# Recognition of a bacterial NAD(+) diphosphatase by an antibody Fv

A tyrosine in a loop of NAD(+) diphosphatase from Ligilactobacillus equi is the landmark of this site, where the starting antibody Fv gathers aromatic and aliphatic side chains around its ring. Every structure and binding effect described here is computed, and none is measured.

Target sequence: MRIEKVISMIVVNQQTDEILLIQQYGRKKNILVAGYLYQGENLKTAVKRELAEETGLTPTAIHFNRSKFYQPSNTLMCNFTVVVDGLEDFKVNNEVDRYAWFSRSKAQEAIWPGSLAEEFLLAYLNEKN

Starting Fv: VH: EVQLQQSGPELVQPGASVKISCKTSGYKIFELTEHWVKQSHGKSLEWIGGIVDGSSSFSYKQSFKDKATLTVDKSSSTAYMELNSLTSEDSAVYYCATLNLGYWGQGTLVTVSA VL: DILLTQSPAILSVSPGERVSFSCRASQSIKDALHWFQQRINGSPRLLIEYAEDSLSGIPSRFSGSGSGTDFTLTINSVESEDIADYYCQQSYSTPFTFGSGTKLEIK

A model of the two together, with the target as the first chain:
Amino acid sequence: MRIEKVISMIVVNQQTDEILLIQQYGRKKNILVAGYLYQGENLKTAVKRELAEETGLTPTAIHFNRSKFYQPSNTLMCNFTVVVDGLEDFKVNNEVDRYAWFSRSKAQEAIWPGSLAEEFLLAYLNEKN
Amino acid sequence: EVQLQQSGPELVQPGASVKISCKTSGYKIFELTEHWVKQSHGKSLEWIGGIVDGSSSFSYKQSFKDKATLTVDKSSSTAYMELNSLTSEDSAVYYCATLNLGYWGQGTLVTVSA
Amino acid sequence: DILLTQSPAILSVSPGERVSFSCRASQSIKDALHWFQQRINGSPRLLIEYAEDSLSGIPSRFSGSGSGTDFTLTINSVESEDIADYYCQQSYSTPFTFGSGTKLEIK
């Protein structure tokens, strides 16, 4: 059985302590920045690459939070806290329709209910409060 | 550019089984978001099953639990629905949908001969 | 199971008229109500999710409103391309259910 590997990230604005959420595929529901780990790629390299591809941002710090095995697609999902300085210009790719920064409480309200993204966000918020 | 391509129409005898495929493209999928819907001629849409938010497995409408089997082959980006023990009441158009009913396939007509 | 009752079964209007589609849920579903369009020989197309949120590319003449048990889809000024069946669907609890639909006709 092949195991797919995915990274996802709680992107935190160093200046404002806000969390980045994005919208994709014509939907107005908010999710986290995420992407596949490439063969032979180290996890922090994948985080840097995916953040740059989807947002044009560069991390100042990367911290592992937790992982989850998502059995229906045989996928190991690894979640990180990713700090950005908040001073860089956003350069979204074709896959990101919209983005916004949310306070911690507003992010909890805005995240797509019932999603894996919500699970990671709530775990992050509960541990960092 | 999200696209779903379903397998072609099926004409089958009562008691047979059929397996419908749904090939997806144009998005990155990390969790399963596939659903299947039945539409009988001249009738409303009926949800068969799918992955609902927060679930780690397929959920089914009770009336389809012994009728339909939903699977996904992630390596080929293809979802499948197998319908067993077909009767004339199973004659319908069957749709796959992804991104939580956001995008739909073209439908697959299943006709169970009398 | 949550029953969605759509009324009327058929709406017959002239081009340019404002038209409203009603969907009533048998219990509160908060905002977990979605609207679909299905043209003849076509697949369902999601128009509005979570009562009021239009998908990208949906014409601005379509809008949704409501919460709890009573929901409305509105077309501000009907165009001939809007001839279709319209369905509401709830995602509040499994099994997900659809209304029986409202057919929009042009006089």
């Amino acid at each position: 059985m092949r195991i797919e590997k995915v990274i996802s990230m709680i992107v935190v604005n160093q200046q404002t302590d806000e969390i980045l959420l994005i919208q994709q595929y014509g939907r107005k529901k908010n999710i986290l920045v995420a992407g596949y780990l490439y063969q032979g790629e180290n996890l922090k390299t994948a985080v840097k690459r995916e953040l740059a591809e989807e947002t044009g941002l560069t991390p100042t710090a990367i911290h592992f939070n937790r992982s989850k095995f998502y059995q229906p697609s045989n996928t190991l999902m690894c979640n990180f806290t990713v700090v950005v300085d908040g001073l860089e210009d956003f350069k979204v790719n074709n896959e990101v329709d919209r983005y916004a920064w949310f306070s911690r409480s507003k992010a909890q309200e805005a995240i797509w209910p019932g999603s894996l993204a919500e699970e990671f966000l709530l775990a992050y918020l509960n541990e960092k409060n | 550019e999200v696209q779903l391509q379903q397998s072609g129409p099926e004409l089958v005898q009562p008691g047979a089984s059929v397996k419908i495929s749904c090939k997806t493209s144009g998005y990155k999928i990390f969790e399963l978001t596939e659903h299947w819907v039945k539409q009988s001629h001249g009738k409303s849409l009926e949800w068969i099953g799918g992955i609902v938010d927060g679930s780690s497995s397929f959920s089914y409408k009770q009336s389809f639990k012994d009728k339909a089997t939903l699977t996904v082959d992630k390596s080929s980006s293809t979802a499948y629905m197998e319908l067993n023990s077909l009767t004339s009441e199973d004659s319908a158009v069957y749709y796959c949908a992804t991104l939580n009913l956001g995008y739909w396939g073209q439908g697959t007509l299943v006709t169970v001969s009398a | 199971d949550i029953l969605l009752t759509q009324s009327p079964a058929i709406l017959s209007v002239s081009p340019g008229e404002r038209v409203s589609f009603s969907c009533r849920a048998s219990q509160s579903i908060k905002d977990a109500l979605h609207w679909f369009q299905q043209r003849i020989n076509g697949s369902p197309r999601l128009l509005i999710e979570y009562a009021e949120d239009s998908l990208s590319g949906i014409p601005s003449r379509f809008s949704g409103s409501g919460s709890g048990t009573d929901f409305t889809l509105t077309i501000n000024s009907v165009e001939s391309e809007d001839i279709a069946d319209y369905y509401c669907q709830q995602s509040y609890s499994t099994p997900f259910t659809f209304g029986s639909g409202t057919k929009l006709e042009i006089k």

Binder residues carry H: for the heavy chain or L: for the light, and target residues have no prefix. Numbering is sequential along each chain. The tyrosine is Tyr25, and the starting design is the initial running best.

## H:phenylalanine 30 to threonine

This replacement reduces predicted affinity for the target. In CDR-H1, H:Phe30 rests against Val6, Ala34, Gly35 and Tyr36, and its backbone hydrogen-bonds to Ser73. The variant has no reliable pose, but threonine is plausibly too short to fill the ring's space.

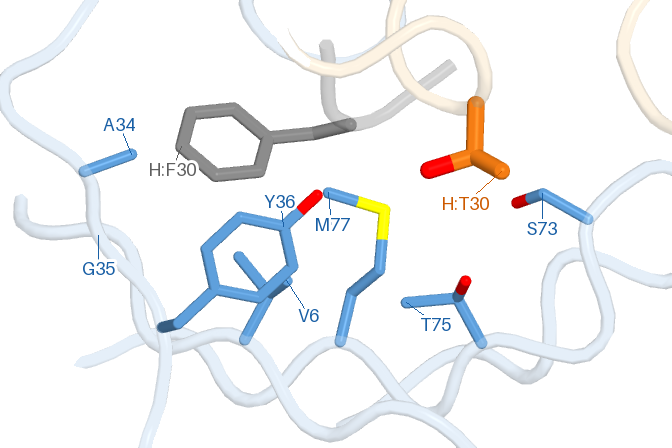
H:phenylalanine 30 to threonine, overlaid on the earlier pose near Val6, Ala34 and Tyr36, with the old side chain gray, the new one orange and target residues blue. In every panel, a dashed line is a polar contact in that particular model; the text counts only contacts that most of the models share.

## H:tyrosine 27 to phenylalanine and H:tyrosine 103 to isoleucine

With these replacements, the modelled complex seems more loosely bound. H:Tyr27 of CDR-H1 lies against Tyr25, while H:Tyr103 of CDR-H3 hydrogen-bonds to that residue's backbone. Both hydroxyls disappear, along with one ring. The variant cannot be placed with confidence, and neither change can be blamed alone.

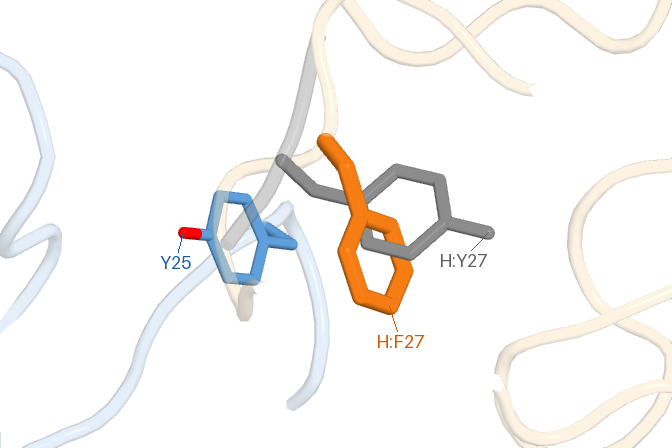
H:tyrosine 27 to phenylalanine beside Tyr25, overlaid on the earlier pose.

## H:glutamate 31 to aspartate and L:leucine 55 to phenylalanine

The pair is predicted to be unfavorable for binding. H:Glu31 of CDR-H1 touches Tyr70 and Leu116, and L:Leu55 of CDR-L2 touches Arg27. A shorter acid may lose reach, or a ring may crowd the arginine. The pose is uncertain and the two effects are not separated.

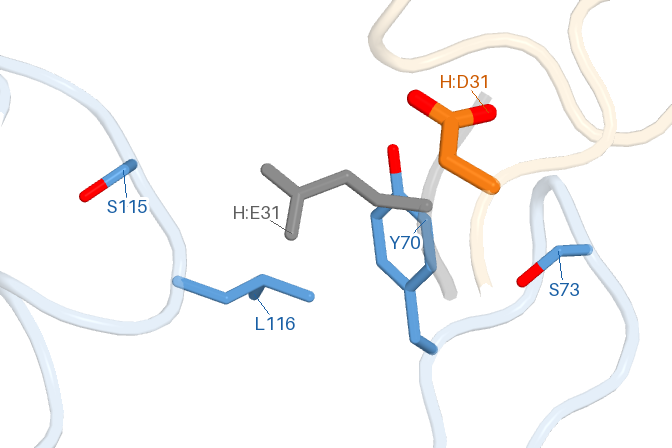
H:glutamate 31 to aspartate, with Tyr70, Ser115 and Leu116.

## H:tyrosine 27 to serine

Under this replacement, the interface is expected to become weaker. Serine keeps a hydroxyl but gives up the ring that meets Tyr25. No dependable pose emerges, although lost aromatic packing is a reasonable explanation.

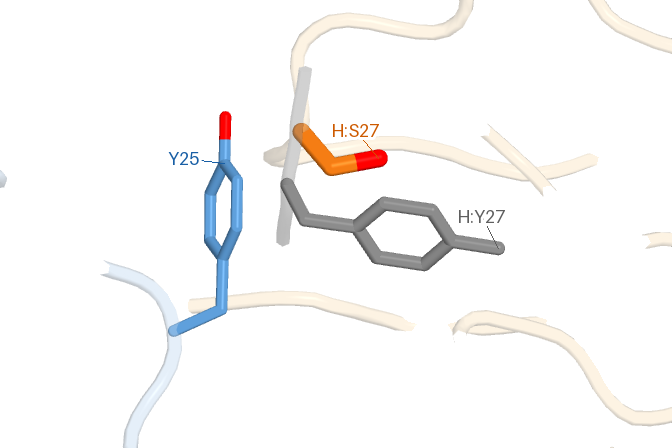
H:tyrosine 27 to serine beside Tyr25.

## H:glycine 102 to leucine

This variant is predicted to engage the target about as strongly as the running best. H:Gly102 of CDR-H3 only grazes Arg27, whereas leucine settles against it. Meanwhile H:Leu32 loses its backbone bond to Tyr70 and its contact with Pro72, and H:Asp53 leaves Gly114. The gain and losses may cancel, and the variant is set aside.

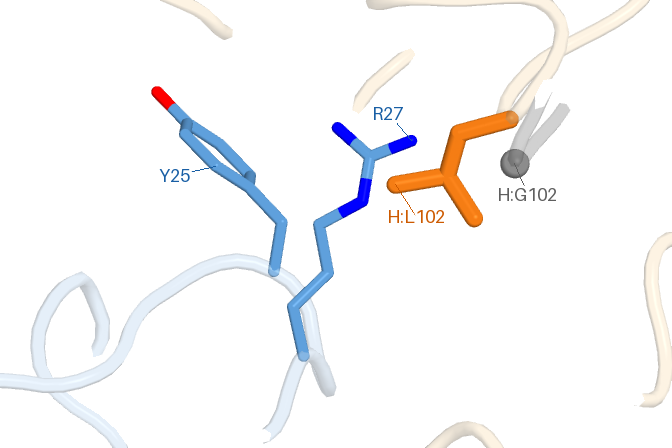
H:glycine 102 to leucine, with Tyr25 and Arg27.

## H:aspartate 53 to leucine and H:glycine 102 to leucine

With this pair, the computed association improves greatly, and the variant becomes the running best. In CDR-H2, H:Asp53 touches only Gly114, but leucine spreads across Trp112, Gly114 and Ser115. H:Leu102 again meets Arg27. L:Tyr50 gains packing and a hydrogen bond with Trp112, and the H:Ser55 backbone bonds to Tyr70, while H:Tyr103 loses its bond to Tyr25.

A nonpolar side chain plausibly suits the tryptophan's loop better than a carboxylate, which is costly to strip of water. Since H:Leu102 alone is neutral, the gain appears to need H:Leu53, though the two may cooperate.

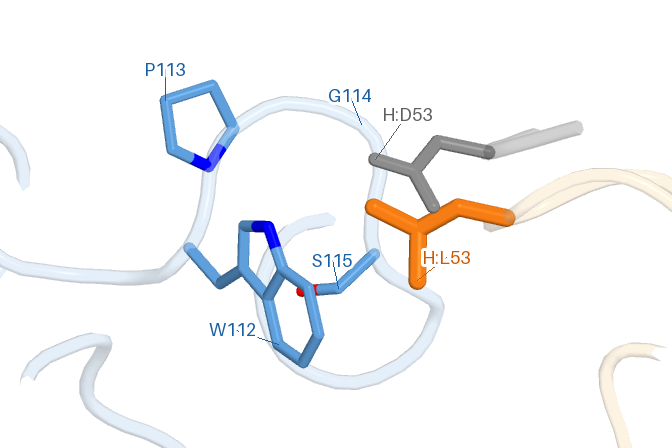
H:aspartate 53 to leucine, with Trp112, Gly114 and Ser115.

## H:serine 56 to methionine

This replacement is roughly neutral for predicted affinity and is not kept. H:Ser56 of CDR-H2 skims Tyr70, Gln71 and Pro72, while the longer methionine lies against Lys68 and Tyr70. H:Leu32 also gains contact with Tyr70. However, backbone bonds from H:Ile29 to Tyr36 and from H:Ser55 to Tyr70 disappear, perhaps offsetting the added packing.

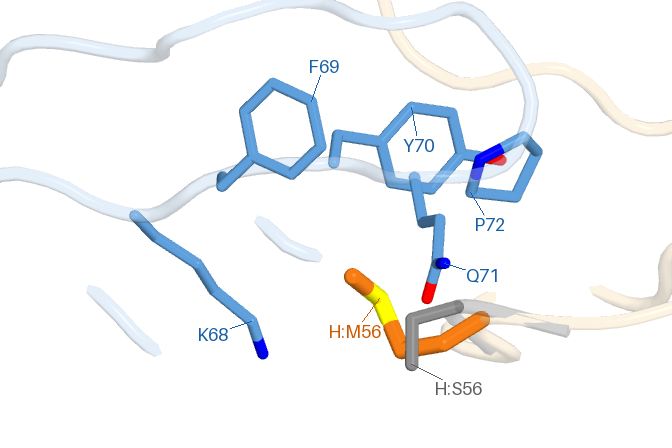
H:serine 56 to methionine, with Lys68, Tyr70 and Pro72.

## H:leucine 32 to serine and L:tyrosine 50 to histidine

With these replacements, the modelled complex seems far more loosely bound and has no trustworthy pose. In the running best, the H:Leu32 backbone in CDR-H1 bonds to Tyr70. L:Tyr50 of CDR-L2 lies against Lys29 and Trp112 and hydrogen-bonds to the latter. Both new residues are smaller and more polar, so either could cost nonpolar contact.

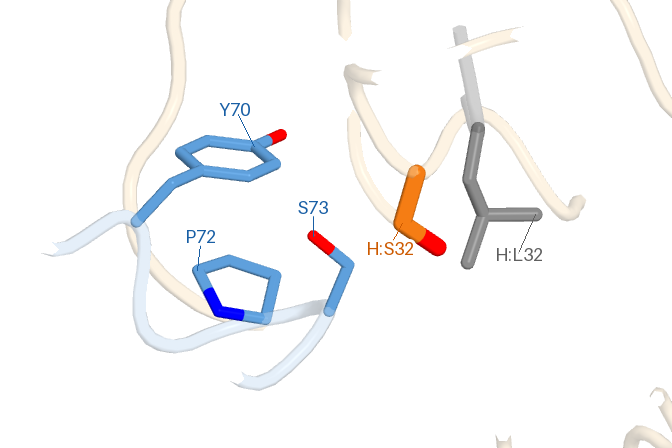
H:leucine 32 to serine, with Tyr70, Pro72 and Ser73.

## H:leucine 32 to proline

Proline here is predicted to be favorable for binding, and it joins the running best. The backbone bond to Tyr70 gives way to packing against that residue. H:Ser55 loses its own bond to Tyr70, but H:Ser56 now touches the tyrosine, H:Phe58 reaches Pro72 and H:Glu31 meets Ser115. Proline offers a compact nonpolar surface and restricts the backbone, which may hold CDR-H1 in a shape that fits.

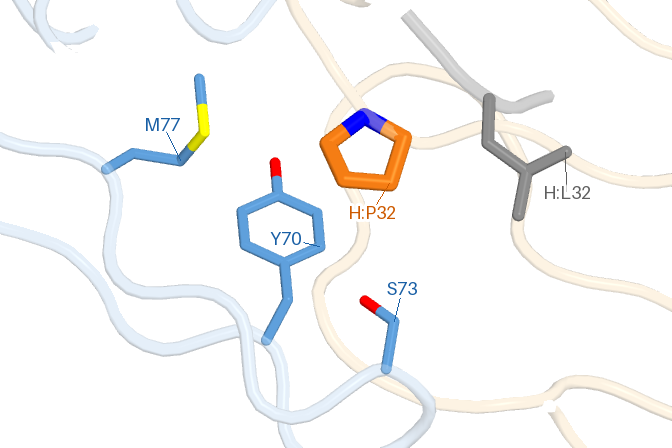
H:leucine 32 to proline, with Tyr70, Ser73 and Met77.

## H:phenylalanine 30 to arginine

Under this replacement, the interface is expected to become stronger, and the variant takes over as the running best. In the preceding model, H:Phe30 has shifted from its starting partners to Ile31 and Trp112. Arginine instead lies along Ala34, hydrogen-bonds to Gln24 and the Leu32 backbone, and forms a salt bridge with Glu54.

Unlike threonine, both phenylalanine and arginine have considerable reach. Arginine probably does better because its charged tip also satisfies polar groups that a phenyl ring cannot.

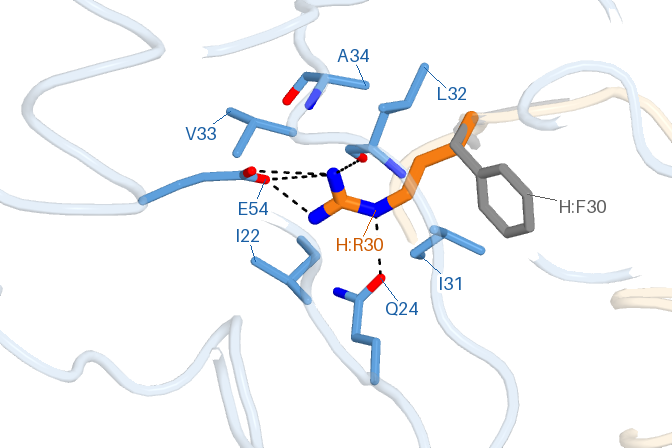
H:phenylalanine 30 to arginine, with Gln24, Leu32, Ala34 and Glu54.

## H:lysine 28 to threonine and H:asparagine 100 to tryptophan

This variant is predicted to engage the target far less strongly than the running best. H:Lys28 of CDR-H1 forms salt bridges with Glu50, Glu54 and Glu95, bonds to Tyr25 and Ala34, and lies against Gly35 and Tyr36. Threonine retains only the Tyr36 contact. In CDR-H3, H:Trp100 keeps the asparagine's backbone bond to Arg27 and its contact with Trp112.

Removing a positive charge from the glutamate cluster is the likelier cause. The bulky tryptophan cannot be excluded, and packing also lapses at Tyr70, Met77 and Ser115.

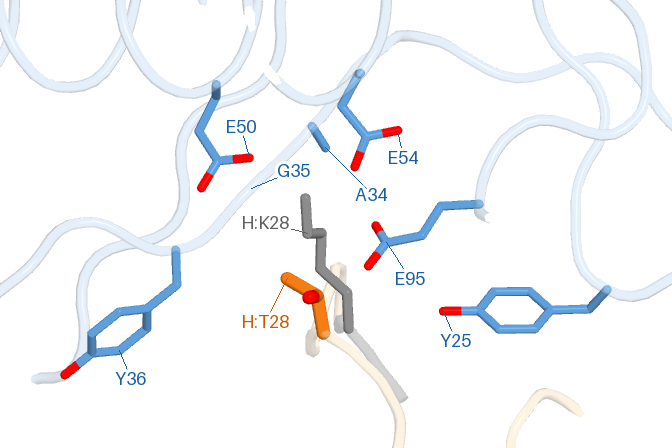
H:lysine 28 to threonine, with Tyr36, Glu50, Glu54 and Glu95.

## H:leucine 99 to phenylalanine

With this replacement, the computed association deteriorates sharply. The CDR-H3 position itself keeps its contact with Tyr25 and its backbone bond to Arg27. Yet H:Tyr27 parts from Tyr25 and H:Lys28 loses its salt bridge to Glu54, despite new contacts elsewhere with Ala34 and Ser73. The larger ring may displace its neighbors around Tyr25.

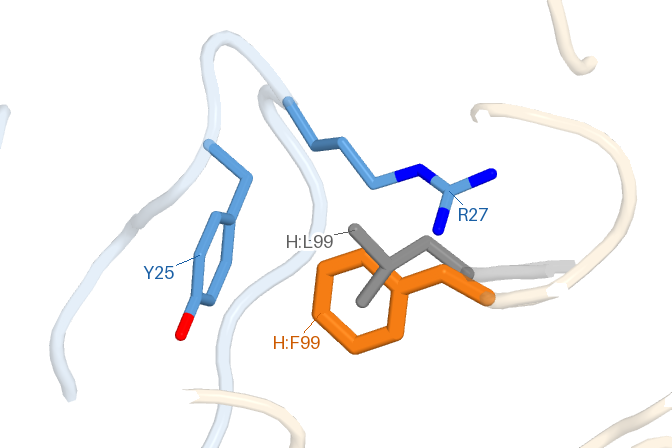
H:leucine 99 to phenylalanine, with Tyr25 and Arg27.

## H:arginine 30 to tyrosine and H:phenylalanine 58 to arginine

Together these replacements greatly reduce predicted affinity and leave the pose unresolved. Tyrosine cannot reproduce the salt bridge from H:Arg30 to Glu54. In CDR-H2, arginine puts a flexible, charged chain where H:Phe58 meets Pro72. Either change could account for the decline.

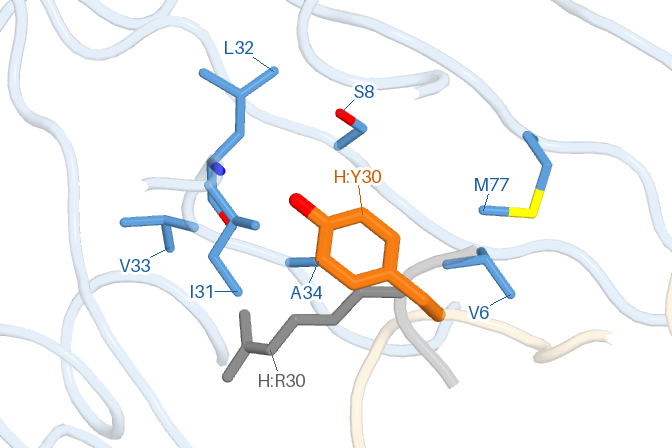
H:arginine 30 to tyrosine, overlaid on the earlier pose near Ile31, Leu32 and Ala34.

## H:glutamate 31 to tyrosine

With tyrosine here, the modelled complex seems much more loosely bound. H:Glu31 lies against Ser115 and Leu116 and hydrogen-bonds to the Leu116 backbone, whereas the ring meets Met77 instead. H:Pro32 loses Met77, H:Ile51 loses Tyr70, and H:Lys28 trades packing at Tyr36 for Glu95. The ring appears to abandon a useful polar anchor and take the proline's place on Met77.

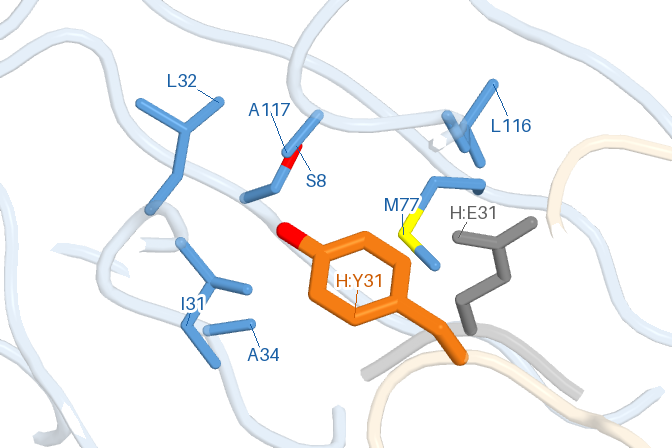
H:glutamate 31 to tyrosine, with Met77, Leu116 and Ala117.

## H:glycine 54 to threonine

This replacement is predicted to be highly unfavorable for binding. The H:Gly54 backbone in CDR-H2 bonds to Lys68 and to the Gly114 backbone, and threonine preserves only the Lys68 bond. H:Leu53 loses Ser115 and H:Pro32 loses Met77, although new bonds form to Ala34 and Ala117. A branched side chain probably obstructs the close backbone approach that glycine allows.

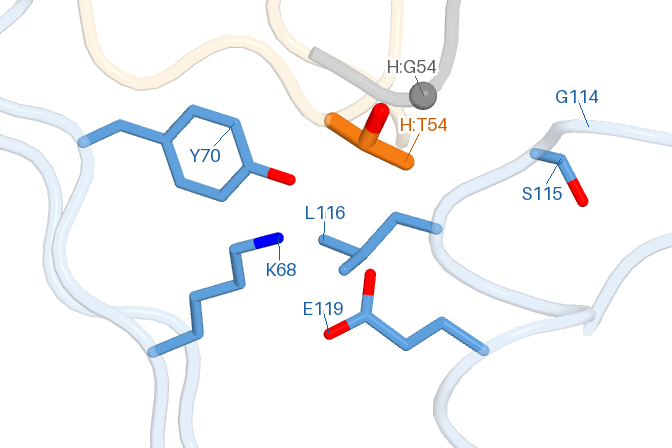
H:glycine 54 to threonine, with Lys68, Gly114 and Ser115.

## L:serine 54 to glutamate

Under this replacement, the interface is expected to become neither appreciably stronger nor weaker, and the running best stands. Both residues merely brush Gly26 and Lys28 from CDR-L2, and glutamate forms no salt bridge with the lysine. H:Leu102 gains contact with Tyr25, to little apparent effect.

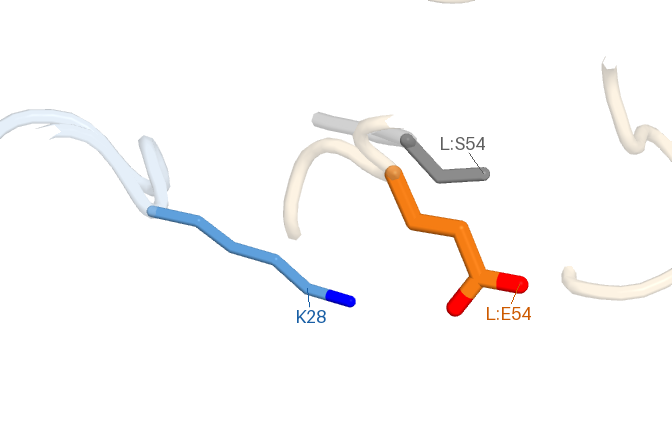
L:serine 54 to glutamate beside Lys28.

## H:phenylalanine 58 to isoleucine

This variant is predicted to engage the target far less strongly than the running best, and its pose is unreliable. H:Phe58 rests against Pro72, and aromatic faces often pair well with proline rings. Isoleucine keeps the nonpolar character but not the flat face, suggesting that shape matters here.

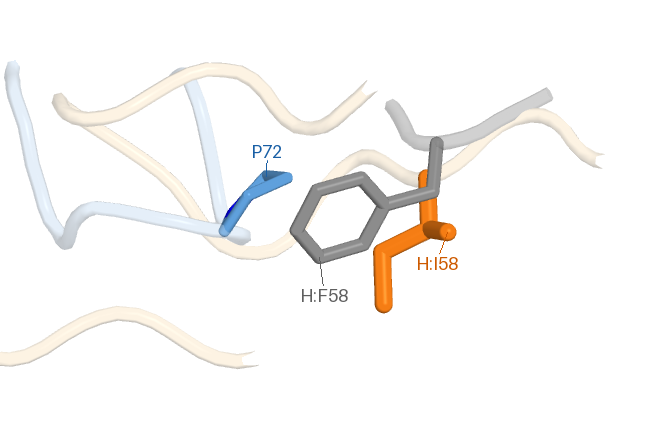
H:phenylalanine 58 to isoleucine beside Pro72, overlaid on the earlier pose.

## The resulting design

The best design overall carries H:phenylalanine 30 to arginine, H:leucine 32 to proline, H:aspartate 53 to leucine and H:glycine 102 to leucine. It is predicted to bind far better than the starting Fv, with a confidently modelled interface.

Final Fv: VH: EVQLQQSGPELVQPGASVKISCKTSGYKIREPTEHWVKQSHGKSLEWIGGIVLGSSSFSYKQSFKDKATLTVDKSSSTAYMELNSLTSEDSAVYYCATLNLLYWGQGTLVTVSA VL: DILLTQSPAILSVSPGERVSFSCRASQSIKDALHWFQQRINGSPRLLIEYAEDSLSGIPSRFSGSGSGTDFTLTINSVESEDIADYYCQQSYSTPFTFGSGTKLEIK

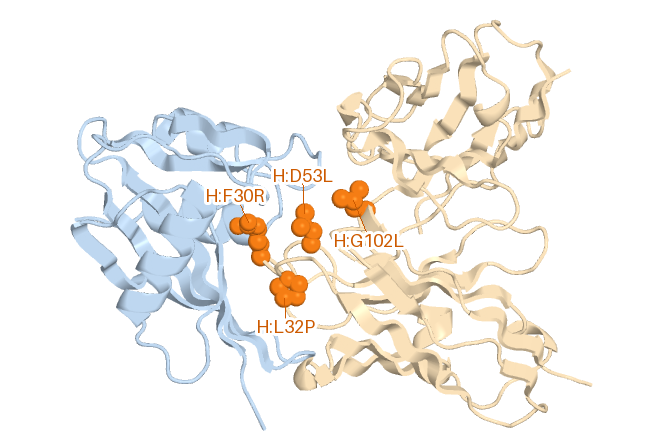
The final complex, with the target pale blue, the binder pale orange and the side chains that differ from the start as orange spheres.

## What the target asks of a binder

The predictions favor long, positively charged side chains at the acidic cluster, with H:Lys28 facing Glu50, Glu54 and Glu95, and H:Arg30 reaching Glu54 and Gln24. At the loop from Trp112 to Gly114 and the residues just beyond, they favor nonpolar H:Leu53, a glycine at H:54 for backbone pairing, and H:Glu31 bonded to the Leu116 backbone.

Tyr70 and Pro72 appear to suit rings, supplied by H:Pro32 and H:Phe58. Tyr25 is best served, among the variants tried, by aromatic H:Tyr27 alongside H:Leu99. The light chain adds L:Tyr50 at Trp112 and acidic residues at Arg27 and Lys29.

The models argue against small polar residues at H:27 and H:30, larger rings at H:31 and H:99, and branched side chains at H:54 and H:58. Extra bulk at H:56 or negative charge at L:54 brings no predicted benefit. Added contact seems worthwhile only where the neighboring anchors stay in place.